A leucine on an exposed β-strand sat at the heart of this site on the Fusobacterium addiction module toxin RelE, offering an antibody Fv both a backbone to pair with and a side chain to pack against. The structures and binding effects described here were all computed, not measured.

Target sequence: MFKDNVDEIELIIKYSKLVEKFFEKHLDIENQFLKNLEAFYIGKEKNIDIKKLKGTIIPQYRMRIGSYRVIFTVNKESIKVYSIYVEKAGSRGEIYKN

Starting Fv: VH: EVQLVESGGGLVQPGRSLRLSCAASGFNLILHDHNWVRQAPGKGLEWVSGISRFDGSISYADSVQGRFTISRDNGKNSLYLQMNSLRAEDTALYFCAKTGGFIYVERDKDVWGQGTMVTVSS VL: QSELTQPRSVSGSPGQSVTISCTGSSSNMGFGNFVHWYQQHPGKAPKLLISGNTNRESGVPDRFSGSKSGNTASLTISGLQAEDEADYYCQSRDRPKKTRVFGTGTDVTVL

A model of the two together, with the target as the first chain:
Amino acid sequence: MFKDNVDEIELIIKYSKLVEKFFEKHLDIENQFLKNLEAFYIGKEKNIDIKKLKGTIIPQYRMRIGSYRVIFTVNKESIKVYSIYVEKAGSRGEIYKN
Amino acid sequence: EVQLVESGGGLVQPGRSLRLSCAASGFNLILHDHNWVRQAPGKGLEWVSGISRFDGSISYADSVQGRFTISRDNGKNSLYLQMNSLRAEDTALYFCAKTGGFIYVERDKDVWGQGTMVTVSS
Amino acid sequence: QSELTQPRSVSGSPGQSVTISCTGSSSNMGFGNFVHWYQQHPGKAPKLLISGNTNRESGVPDRFSGSKSGNTASLTISGLQAEDEADYYCQSRDRPKKTRVFGTGTDVTVL
Repeated sequence: MFKDNVDEIELIIKYSKLVEKFFEKHLDIENQFLKNLEAFYIGKEKNIDIKKLKGTIIPQYRMRIGSYRVIFTVNKESIKVYSIYVEKAGSRGEIYKN
Repeated sequence: EVQLVESGGGLVQPGRSLRLSCAASGFNLILHDHNWVRQAPGKGLEWVSGISRFDGSISYADSVQGRFTISRDNGKNSLYLQMNSLRAEDTALYFCAKTGGFIYVERDKDVWGQGTMVTVSS
Repeated sequence: QSELTQPRSVSGSPGQSVTISCTGSSSNMGFGNFVHWYQQHPGKAPKLLISGNTNRESGVPDRFSGSKSGNTASLTISGLQAEDEADYYCQSRDRPKKTRVFGTGTDVTVL
């Protein structure tokens, strides 16, 4: 789903306030996250570890970057325009304490 | 404070060369797309060249292809435009700009410099 | 190289609405392309107003709105004010060429 449309469209990324604070202290993780999304966008299949999370009411995806996880949803407001809302970022323990 | 400051403009004769510099402060230049945009006196904006974050891929407007070279120096956090074989139609105010790429992060703002003037005249 | 076509000028009285069109081709304005809008006052650098067709940048008044349909984007200024007198440019990418392209520019005059 996500992969099928990325290579033909531009993306807009929105961060939650918690993610903004996390990335302010982890610029290397933000850089890798965006680089991985760009690799997806241009269709150059990579070692990109993105999986759909099961058991959620709203479809969520997880990208793994080392010991960190970035949780995001893909909102398709038109047939081929995506916006991505990054909901959580951090270590596995920090993300799932909520 | 986040800013871009262009320098290196001036008056040059046709056929000569000039090197523009753009110093970034308050952010890491390598993490963003960067562009040169020019504006001839009394005219509109014309995109000149850009360099993509991450892989450093480079593109040029047809009007400058083969004559201009964009580059960056990460150690100096600076962007450059080498302009060779200058023509009268290259006369313009040259802006350096940080922009979004294929991925546009909503909270990231564009940053533009004030421009540096290049005049190509006999 | 392709360019995006805008009207040369539009004008309106304070409080009126004006709309600036921006038309391109399928390669630079087609489905999946974002259009961005810039405002430029005399002697100043361009300022990003609208990103991604419709996203108003932080600090930009809500009287500015963007839309896109087919190969045409529009910027609407509702409730025109004196400070809106400026040049306006649309900008998109030419995807096959991997270049960026600006519109021809529109001079907005407040009467």

Numbering is sequential along each chain, not by an antibody scheme. The leucine was target L11. CDR-H3 ran alongside it, with VH F102, Y104 and E106 forming backbone hydrogen bonds to the target's L11–I13 stretch, while VH I103 and V105 lay against hydrophobic residues between the strand and a helix. The VL loops reached target E8, E10 and their neighbours.

The first step was VH E106A. The glutamate had rested against target I12 and K14 and paired its backbone with I13. The mutation was predicted to impair binding and was dropped. The model could not place this variant reliably, so no contacts explain the result, though losing an acidic side chain beside a lysine may have mattered.

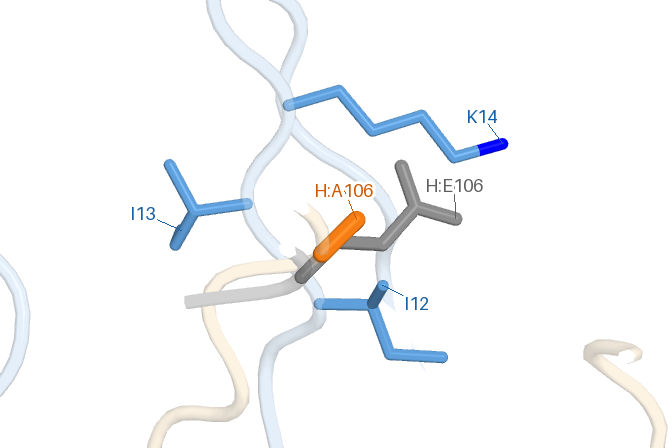
VH E106A beside target I12, I13 and K14, with the old side chain in gray, the new one in orange and target residues in blue. Throughout, dashed lines are the polar contacts of just the one model drawn; some don't hold up in repeat predictions, and the text doesn't count them.

Next came VL F31A in CDR-L1, where the phenylalanine lay against target I79. Predicted affinity was essentially unchanged, and the starting design stayed. The alanine made no lasting contact, suggesting that the ring had contributed little.

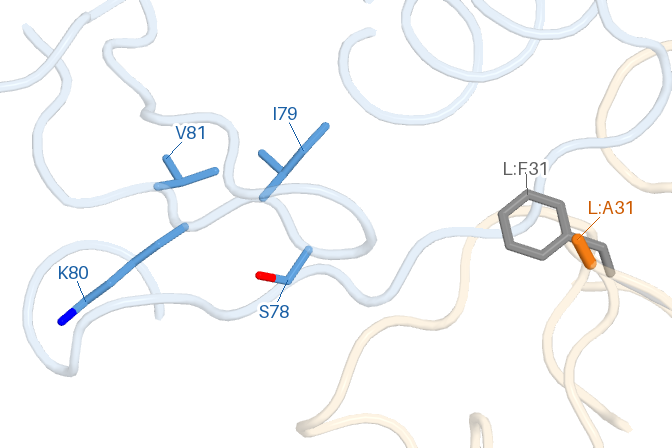
VL F31A with target S78, I79, K80 and V81.

VL F34L, in the same loop, replaced a ring that touched target E10, L11, I12 and V81. It came out about level in the prediction and was not kept. Leucine still packed against E10 and L11 and gained a backbone hydrogen bond to E10, which perhaps offset the lost I12 and V81 contacts.

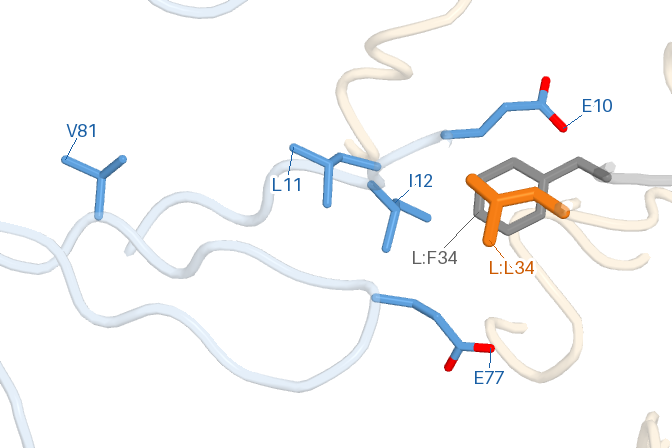
VL F34L among target E10, L11, I12, E77 and V81.

VL R95E reversed the charge of a CDR-L3 arginine that lay along target E8 and hydrogen-bonded to its backbone. Predicted affinity fell sharply, so the arginine stayed. No dependable binding geometry emerged, but a glutamate would plausibly be repelled by the target's acidic D7, E8 and E10.

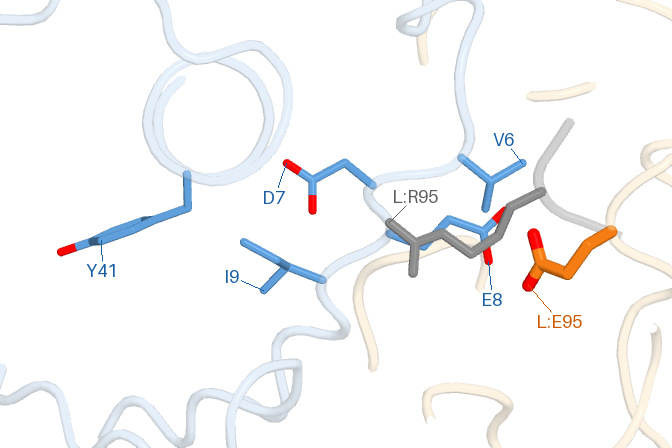
VL R95E with target V6, D7, E8, I9 and Y41.

VH V105I added one carbon to a CDR-H3 valine nestled against target I13, Y15 and L34. The variant was less likely to bind, by the model, and was discarded. Isoleucine kept Y15 and L34 but lost I13, and VH R53 came away from target L34. Space here was probably too tight for the extra bulk.

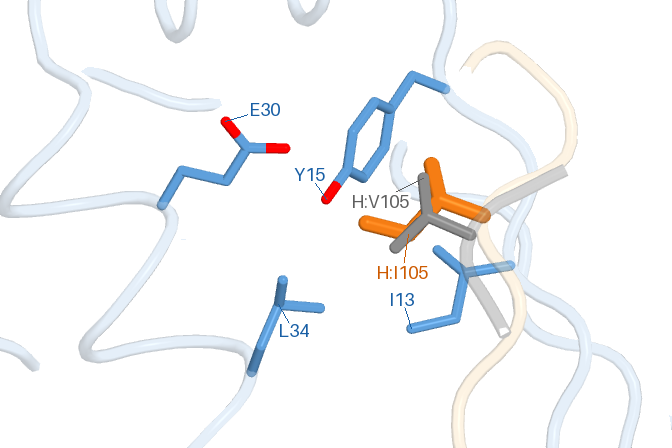
VH V105I against target I13, Y15, E30 and L34.

In CDR-H1, VH L31Y replaced a leucine that touched N31 on the target helix. Predicted affinity rose, making this the best design so far. Tyrosine touched the same asparagine, while VH F102 gained contact with target E8 and VH R53 lost target L34. A more polar side chain may have suited this spot, although the contacts gave no clear explanation.

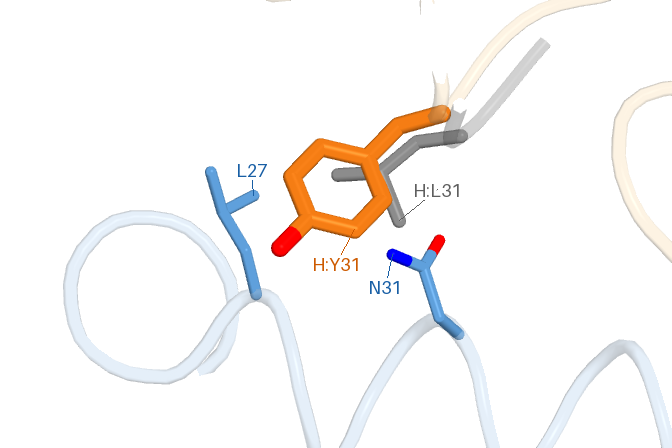
VH L31Y near target L27 and N31.

VL F31A was then tried with VH Y31 in place, where the phenylalanine only grazed target I9 and E77. The prediction hardly moved, and F31 was retained. Alanine just brushed target K80. Elsewhere, target E8 gained a salt bridge with VL R95 and lost its contact with VH F102. The ring again looked dispensable.

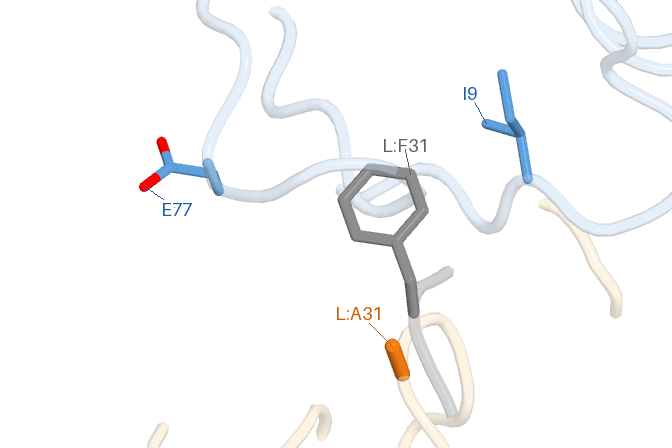
VL F31A with target I9 and E77.

VH F102R changed a CDR-H3 residue that packed against target E8 and E10 and paired its backbone with L11. The mutation was predicted to boost binding and joined VH L31Y in the best design so far. Arginine preserved the L11 pairing, formed a salt bridge with target E38, hydrogen-bonded to the backbone of V6 and I9, and touched D7 and I42. A long, positively charged hydrogen-bond donor apparently suited this acidic region well enough to outweigh a lost backbone bond between VL G32 and target E10.

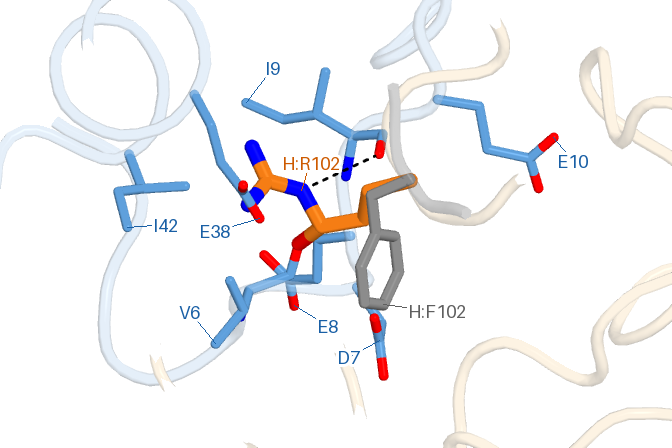
VH F102R among target V6, D7, E8, I9, E10, E38 and I42.

The following step, VH E106F, replaced the glutamate that now touched target K14 and remained backbone-paired with I13. It came out far behind in the prediction and was rejected. Phenylalanine kept both contacts. VL F34 lost a backbone hydrogen bond to target E10, while VH R102 and VL F31 gained packing with target E8 and S78, respectively. These shifts hardly explain so large a drop, but together with the alanine result, it suggested that negative charge near K14 mattered.

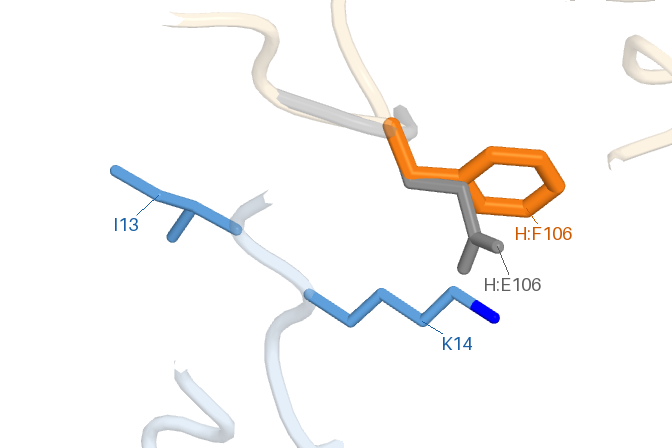
VH E106F beside target I13 and K14.

VH V105F put an aromatic ring where valine touched target Y15 and L34. This was predicted to diminish binding greatly, and valine stayed. The ring additionally reached target I13 and E30, but its surroundings rearranged. VH F54 moved from target L34 and K35 to E38, VH R53 picked up target L34 and a salt bridge with E38, and VL F34 lost target V81. The added contacts probably reflected crowding more than fit.

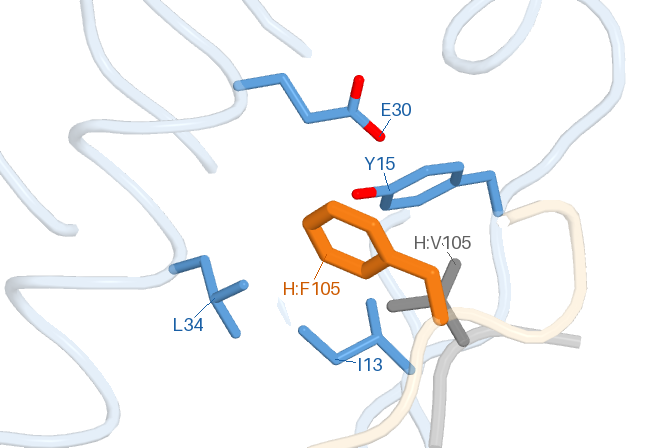
VH V105F against target I13, Y15, E30 and L34.

VH R102E swapped out the arginine that bridged to target E38, bonded to the backbone of V6, I9 and L11, and touched D7 and I42. Predicted affinity fell, so arginine was kept. The glutamate sat close to the like-charged E38, and the Fv shifted. VH Y31 reached target L27 and D28, VL F34 lost its bond to target E10 and its packing with V81, and VL R93 lost a salt bridge to E10. Charge repulsion was the likely trigger.

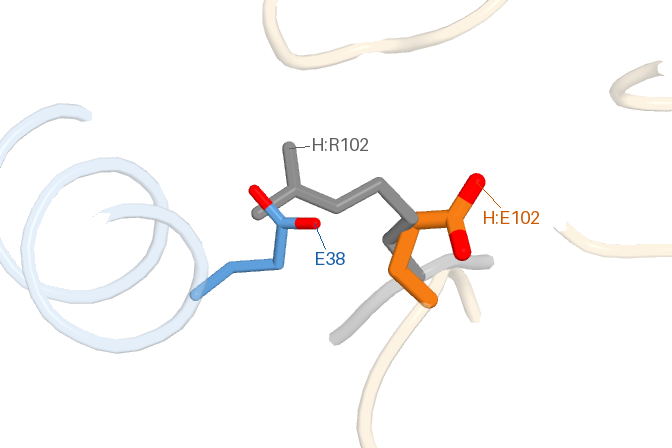
VH R102E near target E38, with the previous binder superimposed on the new pose.

With VH V105M, a long, flexible side chain took the valine's place against target Y15 and L34. By the model, this variant was much less likely to bind, and it was set aside. Methionine touched both residues plus I13, but VH E106 lost its backbone pairing with target I13, VH R107 left target E20, and VL F34 lost its bond to target E10. As with isoleucine and phenylalanine, extra size seemed to disturb the neighbours.

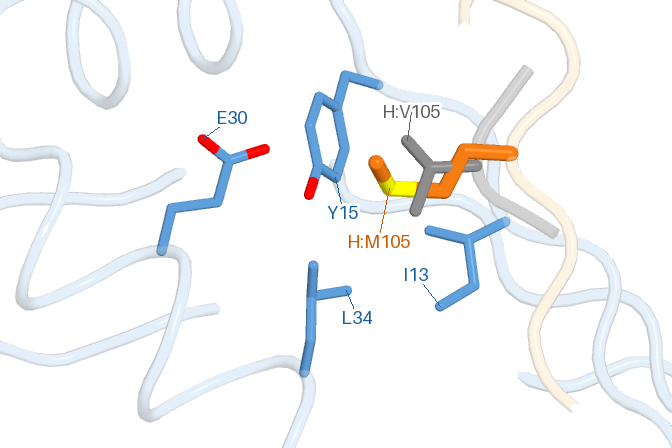
VH V105M against target I13, Y15, E30 and L34.

VL F31Y added a hydroxyl to a residue whose contact at this stage was a backbone hydrogen bond to target S78. Predicted affinity held about steady, and the mutation was not adopted. Tyrosine lacked that bond and only skimmed target I79 and K80, consistent with a tolerant position at the rim.

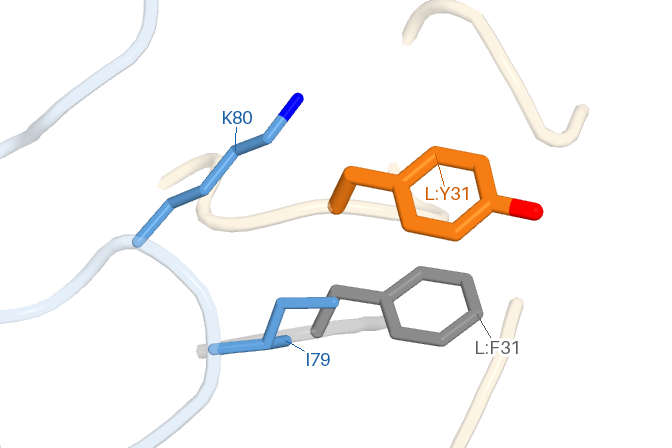
VL F31Y near target I79 and K80.

VH Y31D exchanged the tyrosine resting on target N31 for a small acidic residue. The two designs were roughly tied in the prediction, so tyrosine remained. Aspartate hydrogen-bonded to N31, suggesting that a polar contact could stand in for the ring's packing.

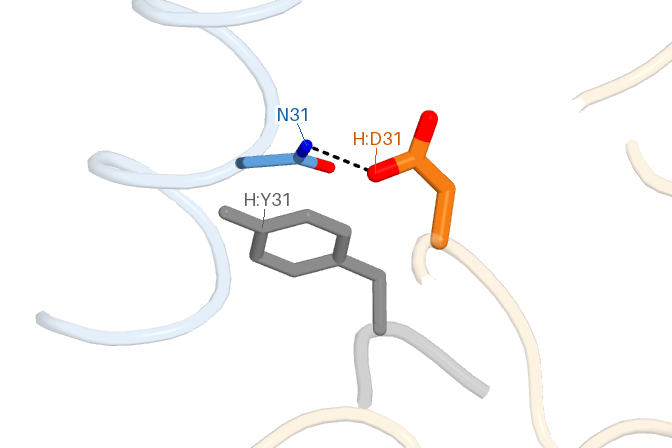
VH Y31D beside target N31.

In CDR-H2, VH S57R replaced a serine that had no consistent contact with the target. The mutation was predicted to improve binding and was kept. Arginine formed a salt bridge with target E8, and VH R102 also gained one with E8, along with packing against E8 and I9. VL R93 lost its bridge to target E10. The likely benefit was a side chain long enough to bring more positive charge to the acidic loop.

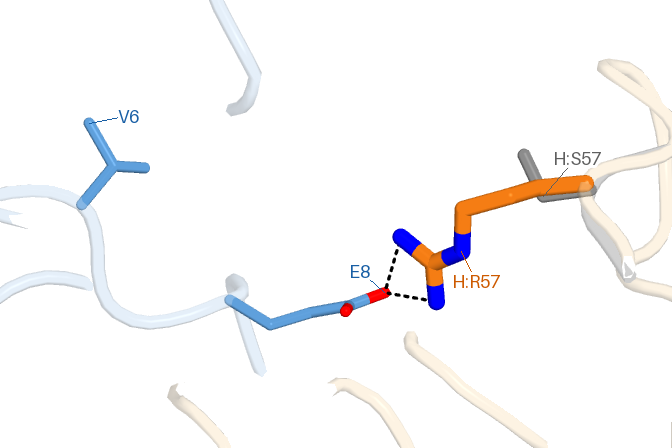
VH S57R with target V6 and E8.

The best design overall was VH L31Y/S57R/F102R with VL unchanged. It came out far ahead of the start in the prediction, and its interface was modelled with confidence.

Final Fv: VH: EVQLVESGGGLVQPGRSLRLSCAASGFNLIYHDHNWVRQAPGKGLEWVSGISRFDGRISYADSVQGRFTISRDNGKNSLYLQMNSLRAEDTALYFCAKTGGRIYVERDKDVWGQGTMVTVSS VL: QSELTQPRSVSGSPGQSVTISCTGSSSNMGFGNFVHWYQQHPGKAPKLLISGNTNRESGVPDRFSGSKSGNTASLTISGLQAEDEADYYCQSRDRPKKTRVFGTGTDVTVL

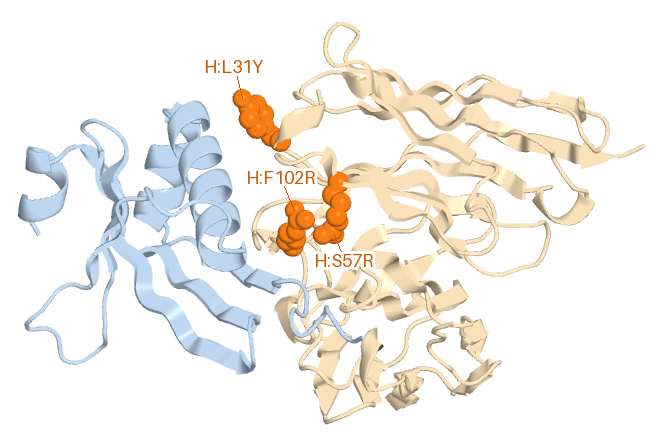
The whole final complex, with the target in pale blue, the binder in pale orange and the side chains of VH L31Y/S57R/F102R as orange spheres.

For this target, the predictions favored a CDR-H3 that paired its backbone with target L11 and I13 through VH positions 102, 104 and 106, supported by hydrophobic packing from VH I103 and V105. Around that core they favored arginines at VH 57, VH 102 and VL 95, facing the acidic patch of target E8, E10 and E38. They also preferred glutamate at VH 106, beside target K14, and a compact valine at VH 105, against target Y15 and L34.

Other positions were more forgiving. Tyrosine and aspartate served about equally at VH 31, leucine could replace VL F34, and VL 31 accepted small or aromatic side chains. What the predictions argued against was negative charge at VH 102 or VL 95, a nonpolar replacement for VH E106, and added bulk at VH 105, even when the larger side chain touched more of the target.